User: An arginine on one of the target's helices meets a tyrosine, an aspartate and an isoleucine from the antibody. What surrounds it in this DUF7336 domain-containing protein from bacteria?

Target: MNTVFLLHHVHEFDDGHEDVKLIGVFSTEAFARAAQQKVADLPGFRERPAGFSIDEHQVDDHIGWLEGYVTIQQVGE

Starting antibody Fv: VH: QVQLVESGGGLVKPGGSLRLSCAASGFTFSYYYMTWIRQAPGQGLEWVSYIGPTGGYTYYADSVKGRFTISRDNAKNSLFLQMNSLRVEDTAVYYCARFDPIDGKMVWGQGTTVTVSS VL: DIQMTQSPSSLSASVGDRVTITCRASQSIRRYLNWYQQKPGKAPKLLIYAASKLDSGVPSRFSGSGSGTDFTLTISSLQPEDFATYYCQQLWEARSWTFGQGTRLEIK

A model of the two together, with the target as the first chain:
């Protein structure tokens, strides 16, 4: 079984930028919840209590960017 | 099954004190933010206070700051609201609610009534 | 504190009508908004979380939309059990989780 749970916190600021933190990678959702509980009242995290997420991922399942990418340069405005 | 049961409401004179309790069951209490929300007769919902999962940080509405104290006992799955210096405008149904920081959902208890009257 | 203003304050409608209730925040709250339904003598019930996600067991005639400052709750075909008071709540500001003043939906 190759499933992991990623715990992130997103701190969205009033000016629209985001600070995204990967808090940890866990073998179970319960371990991710325990980690969320451990950090929730710490500075920064407590300012955005709704910023937590737990996402399930299959290990070795996905390869992104299979088409490559193109950087689009902006000319002036 | 998730349950939140409030108790401790009653009739009290202005200047008096009451302590509300909320017994939680059916979930891991320590994972969740807990909050008190009140509703005066015929009025809308007013947020009162919340407390973080460890009990280490608390927030209060300006209308109750300095008079009300939220606390929790994670070993007993219990949330508390100590209400001091009560005023007539504190008359309301007080709801205990659970906020899940992961999905943003709120689950409510059924409320307990506080009446502050001379 | 972030002020939440609902519109209208009350509304009369008939069964089968499409009903729209709006909620405006005094500053951007992104999608950190819940909608609740409350019937007399009952605790509020969650309908919509994260602005647009339906809580489990809530009928699909309810929908939420919007982000930033302007949010909408829509009931696509009003049913008799939908006559209630509706509240929005912001969960953006950690120091206050303020509610809108409510919208009372009544039978015409």
């Amino acid at each position: 079984m190759n499933t992991v749970f990623l715990l992130h916190h997103v701190h969205e600021f009033d000016d629209g930028h985001e600070d995204v933190k990967l808090i940890g990678v866990f073998s179970t959702e319960a371990f991710a919840r325990a980690a969320q509980q451990k950090v929730a009242d710490l500075p920064g995290f407590r300012e955005r209590p709704a910023g937590f997420s737990i996402d399930e991922h299959q290990v070795d399942d996905h390869i992104g960017w299979l088409e490559g990418y193109v950087t689009i340069q902006q000319v002036g405005e | 099954q998730v349950q939140l049961v409030e108790s401790g409401g009653g009739l009290v004179k202005p200047g008096g004190s009451l302590r509300l309790s909320c017994a939680a069951s059916g979930f891991t209490f320590s994972y969740y933010y807990m909050t008190w929300i009140r509703q005066a007769p015929g009025q809308g919902l007013e947020w009162v206070s919340y407390i973080g999962p460890t009990g280490g940080y608390t927030y209060y509405a300006d209308s109750v700051k300095g008079r009300f104290t939220i606390s929790r006992d994670n070993a007993k799955n219990s949330l508390f609201l100590q209400m001091n210096s009560l005023r007539v405008e504190d008359t309301a149904v007080y709801y205990c609610a659970r906020f899940d920081p992961i999905d943003g959902k709120m689950v409510w208890g059924q409320g307990t009534t506080v009446t502050v009257s001379s | 504190d972030i002020q939440m203003t609902q519109s209208p304050s009350s509304l009369s409608a008939s069964v089968g009508d499409r009903v729209t209730i709006t909620c405006r925040a005094s500053q951007s709250i992104r999608r950190y908004l819940n909608w609740y339904q409350q019937k007399p003598g009952k605790a509020p019930k969650l309908l919509i979380y994260a602005a647009s996600k339906l809580d489990s067991g809530v009928p699909s005639r309810f929908s939420g939309s919007g982000s930033g400052t302007d949010f909408t709750l829509t009931i696509s075909s009003l049913q008799p059990e939908d006559f209630a008071t509706y509240y929005c709540q912001q969960l953006w500001e950690a120091r206050s989780w303020t509610f809108g003043q409510g919208t009372r939906l009544e039978i015409k």

Model: That is target R33, in a site spanning helices, strands and loops. The heavy chain covers R33 to D41 and the strand from F52 to I54, the light chain reaches E12, and both touch P49 and A50. Numbering is sequential along each chain, and antibody residues are marked heavy or light. All structures and binding effects here come from computation, not from experiment.

User: What does P to L at heavy position 101 do?

Model: It is predicted to destabilize the complex severely. This CDR-H3 proline rests against target Q36, and with leucine no reliable binding arrangement emerges. Proline restricts the backbone, so it may hold the loop in shape.

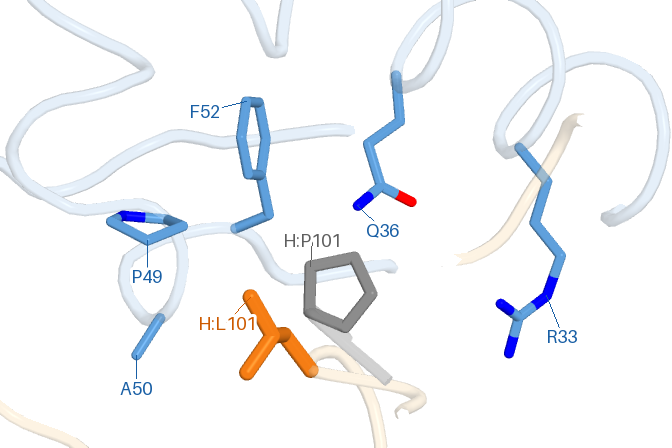
Heavy P101L is shown near target Q36 and F52, with the old side chain gray, the new one orange and target residues blue. Each close-up shows one of several predicted models, with close polar atoms joined by dashes; the description keeps to bonds found in a majority of the models.

User: And R to W at light position 30?

Model: The modelled interaction gets stronger. The CDR-L1 arginine lies against target E12 and hydrogen bonds to the F13 backbone. Tryptophan gives up that bond but touches both E12 and G16. A broad ring probably suits the exposed surface by a glycine. This design becomes the parent sequence.

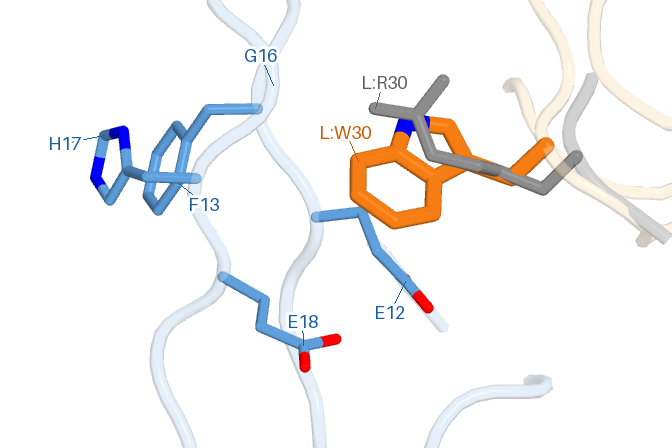
Light R30W is shown with target E12, F13 and G16.

User: How about Y to W at both heavy position 32 and light position 32?

Model: A much weaker interaction is predicted, with no dependable placement of the antibody. In the parent, heavy Y32 only grazes target R33, while light Y32 hydrogen bonds to E12 and contacts E12 and A50. Tryptophan is larger and lacks the hydroxyl, but either mutation could be responsible.

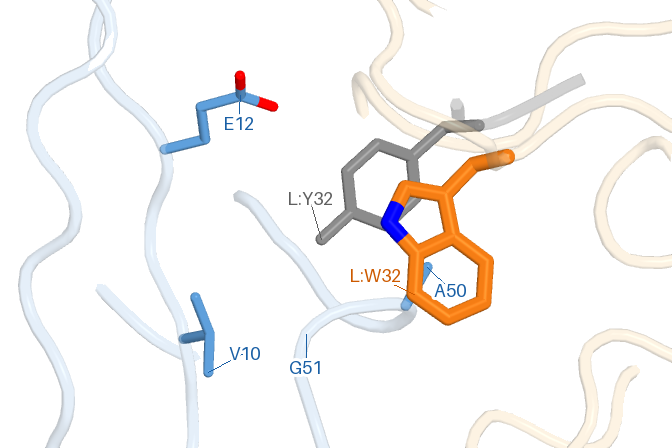
Light Y32W is shown with target E12 and A50.

User: What about D to Q at heavy position 100, with A to K at light position 94?

Model: The pair is predicted to destabilize the complex greatly, leaving its geometry uncertain. Glutamine lacks the charge for heavy D100's salt bridge to target R33. Lysine puts a long chain where light A94 sits against E47, and may crowd it despite their opposite charges. The two effects cannot be separated.

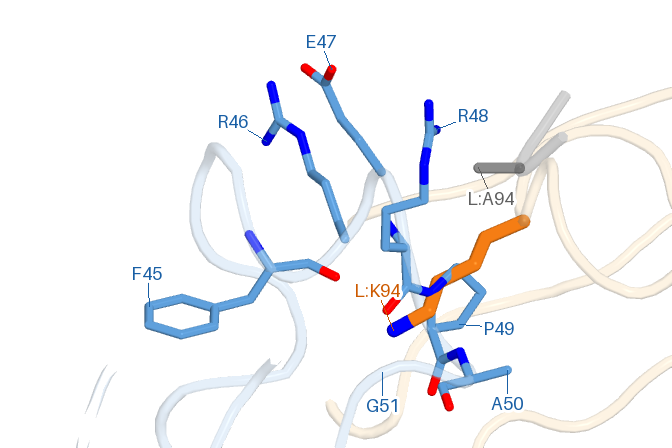
Light A94K, laid onto the earlier design's pose, is shown near target E47, R48 and P49.

User: Suppose G to K at heavy position 104 comes with W to F at light position 92.

Model: Together they are predicted to stabilize the complex. The CDR-H3 glycine makes no lasting contact, whereas lysine lies against target A50 and hydrogen bonds to the backbone of A50 and F52. Backbone carbonyls are natural partners for its amino group. Light F92 keeps tryptophan's contacts with E12 and R48, though heavy G56 loses a backbone bond to D41. The lysine is a plausible but untested explanation, and both mutations join the parent sequence.

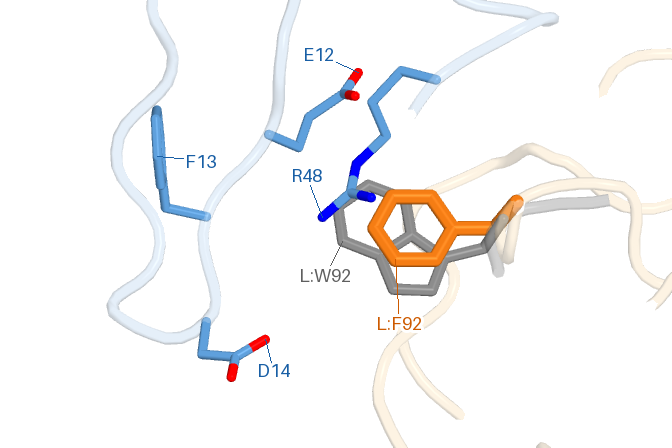
Light W92F is shown with target E12 and R48.

User: What happens with A to L at light position 94?

Model: The modelled interaction weakens. Leucine touches target P49 instead of E47. Heavy Y33 gains contact and a hydrogen bond with A40, and heavy F99 reaches P49, but light W97 leaves P49 and heavy Y31 loses its backbone bond to Q36. The extra bulk seems to shift the interface.

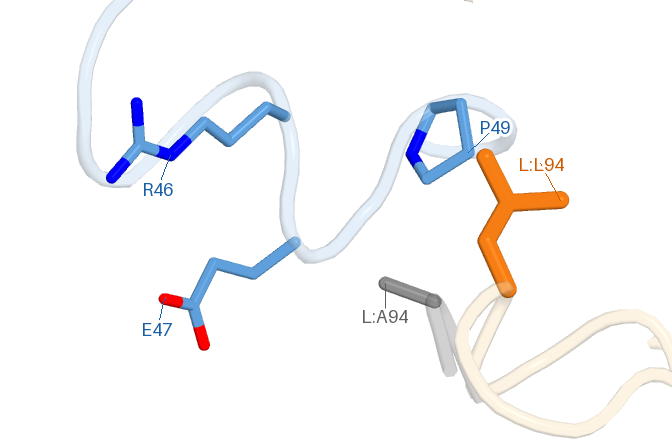
Light A94L is shown with target E47 and P49.

User: And G to R at heavy position 55, plus Y to F at light position 32?

Model: Here the modelled interaction gets far weaker. Light F32 still touches target E12 and A50 but cannot hydrogen bond to E12. Heavy R55, like the glycine, hardly reaches D41. Heavy T54 loses its packing on D41, although heavy G56 regains its bond there and light W30 reaches H17. The missing hydroxyl may matter, as may lost glycine flexibility.

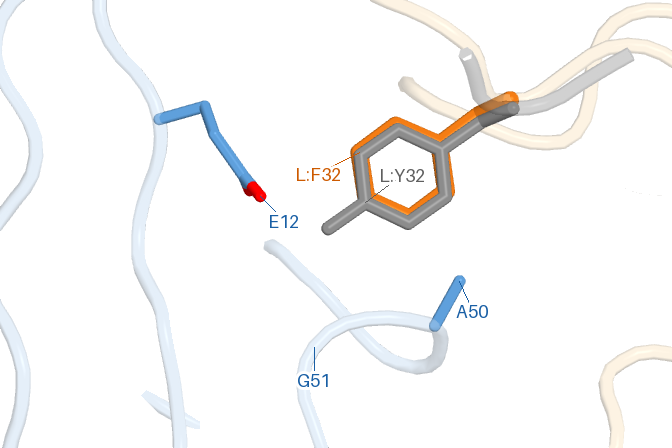
Light Y32F is shown with target E12 and A50.

User: How do S to R at heavy position 30 and K to R at heavy position 104 fare?

Model: They are predicted to destabilize the complex. Heavy R30 settles against target Q37, which serine only brushes. Heavy R104 retains the bond to the A50 backbone but loses the F52 bond and the packing on A50. Its flat, wide tip may fit less well than lysine's, though this design does not isolate that.

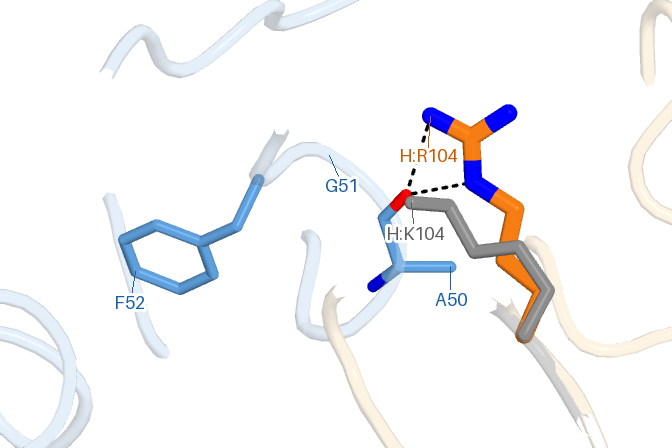
Heavy K104R is shown with target A50, G51 and F52.

User: What about Y to I at heavy position 31, with F to Q at light position 92?

Model: A weaker interaction is expected. Heavy I31 preserves the contact with target R33 and the backbone bond to Q36, and adds Q37. Light Q92 keeps R48 but loses E12. Light W30 also leaves G16, while light Y32 gains a bond to the A50 backbone. Reduced aromatic cover around E12 is one possible cause.

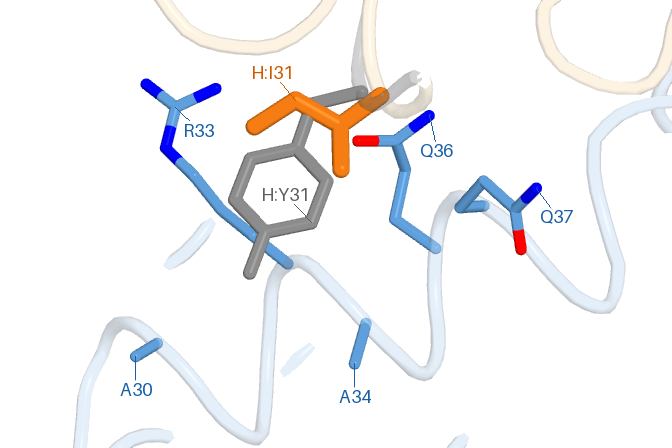
Heavy Y31I is shown with target R33, Q36 and Q37.

User: And L to Y at light position 91, with R to E at light position 95?

Model: This design is predicted to stabilize the complex. Tyrosine in CDR-L3 sits against target A50, which leucine scarcely reaches, so the ring may fill a gap. Light position 95 has no persistent target contact before or after, though its charge reversal could act indirectly. Both mutations carry forward into the parent sequence.

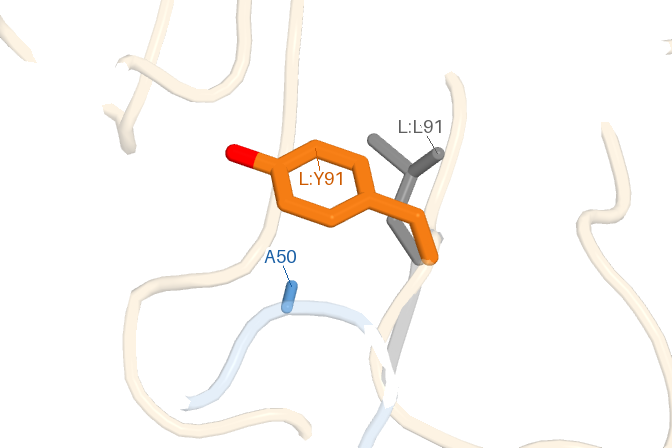
Light L91Y is shown with target A50.

User: What does Y to F at light position 91 do?

Model: The modelled interaction is essentially unchanged. Both rings contact target A50, suggesting that the hydroxyl adds little. The parent sequence keeps tyrosine.

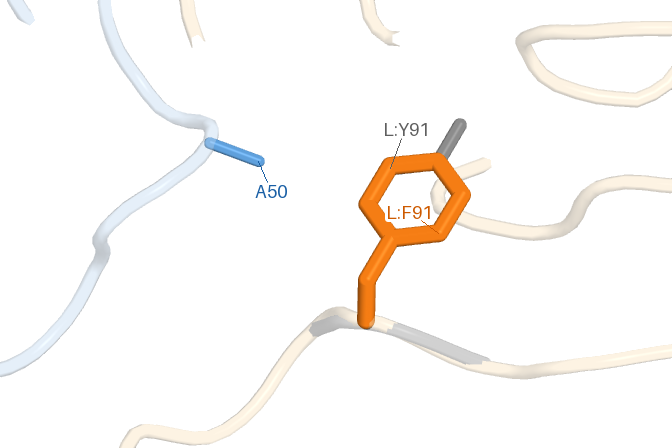
Light Y91F is shown with target A50.

User: How about I to L at heavy position 102, with K to R at heavy position 104?

Model: The modelled interaction becomes much weaker. Leucine touches the same target residues as isoleucine: R33, F52, S53 and I54. Arginine, however, loses both backbone bonds and only skims A50, and heavy Y31's bond and heavy P101's contact with Q36 disappear. Arginine again seems a poor substitute, and leucine's different branching may also shift the loop.

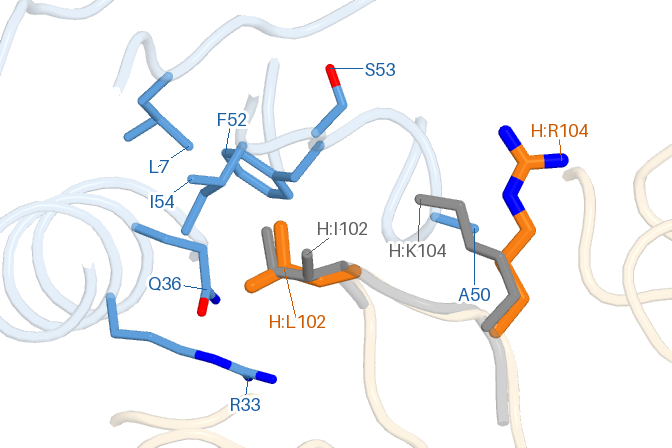
Heavy I102L and K104R are shown with target R33, A50, F52 and I54.

User: What about Y to F at heavy position 50 and G to H at heavy position 56?

Model: These CDR-H2 mutations are predicted to destabilize the complex. Heavy F50 moves into closer contact with target P49, while heavy H56 remains marginal to D41. Light E93 gains a salt bridge to R48, and heavy Y31 reaches A34. But heavy Y31 loses its bond to Q36, heavy P101 leaves Q36, and light W97 leaves P49. Those losses apparently outweigh the gains.

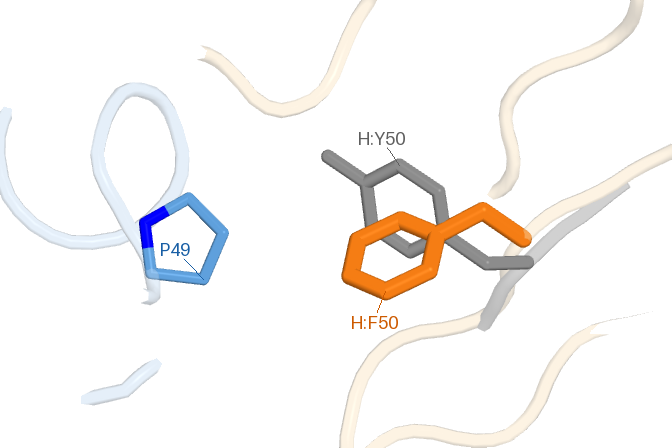
Heavy Y50F is shown with target P49.

User: And G to K at heavy position 52, with I to Q at heavy position 102?

Model: The predicted destabilization is large, and no convincing bound structure results. Heavy G52 sits at the fringe of target D41, perhaps without room for a side chain. Glutamine makes heavy position 102 polar where isoleucine nestles against R33 and the F52 to I54 strand. Either could be costly.

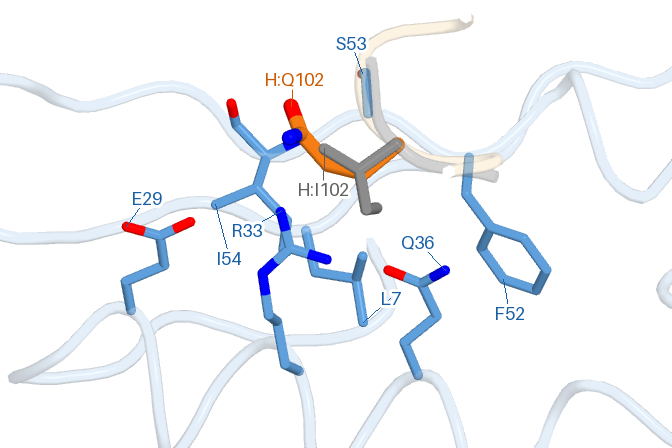
Heavy I102Q is shown with target R33, F52, S53 and I54.

User: What of G to I at heavy position 52, with P to K at heavy position 101?

Model: The modelled interaction weakens sharply, again without a trustworthy arrangement. The glycine near target D41 gains bulk, and the proline against Q36 becomes a flexible, charged residue. This fits the idea that the proline shapes CDR-H3, though the isoleucine may contribute too.

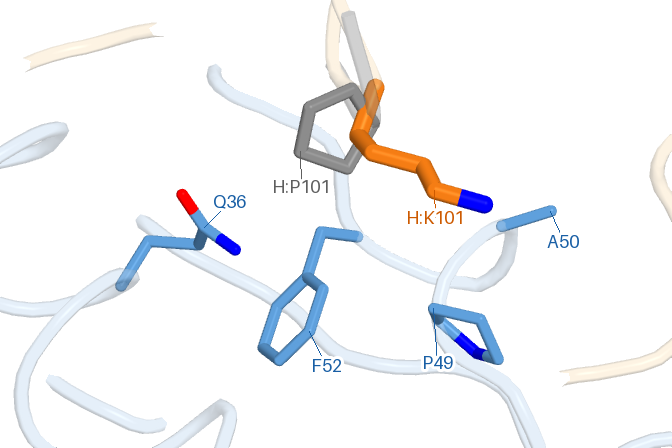
Heavy P101K is shown with target Q36 and F52.

User: Which design comes out best, and what does this target want?

Model: The best combines heavy G104K with light R30W, L91Y, W92F and R95E. Its modelled interaction is far stronger than the starting antibody's, and its interface is predicted with confidence.

Final design: VH: QVQLVESGGGLVKPGGSLRLSCAASGFTFSYYYMTWIRQAPGQGLEWVSYIGPTGGYTYYADSVKGRFTISRDNAKNSLFLQMNSLRVEDTAVYYCARFDPIDKKMVWGQGTTVTVSS VL: DIQMTQSPSSLSASVGDRVTITCRASQSIWRYLNWYQQKPGKAPKLLIYAASKLDSGVPSRFSGSGSGTDFTLTISSLQPEDFATYYCQQYFEAESWTFGQGTRLEIK

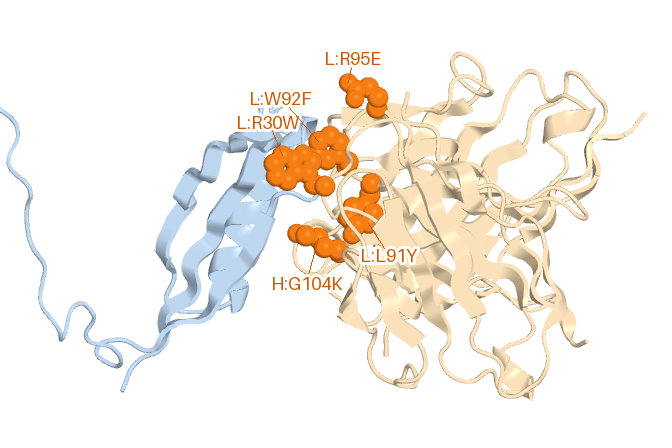
The final complex is shown with the target pale blue, the antibody pale orange and the mutated side chains as orange spheres.

The predictions favor a CDR-H3 with an acid at heavy 100 for target R33, proline at 101 against Q36, isoleucine at 102 against the strand, and lysine at 104 for the A50 and F52 backbone. Heavy Y31 adds contacts with R33 and Q36, while heavy T54 and Y57 hydrogen bond to D41 and R46, respectively.

On the light chain they favor aromatic rings: W30, Y32 and F92 around target E12, with Y32 supplying a hydrogen bond, tyrosine or phenylalanine at 91 against A50, and W97 against P49. Light 94 appears best kept small.

They disfavor replacing heavy P101, using arginine at heavy 104, enlarging the CDR-H2 glycines, and trading away the Q36 contacts for new ones. The clearest evidence concerns heavy 101 and light 30, 91 and 94, where single mutations are compared. The other preferences are inferred from paired mutations or from contacts alone.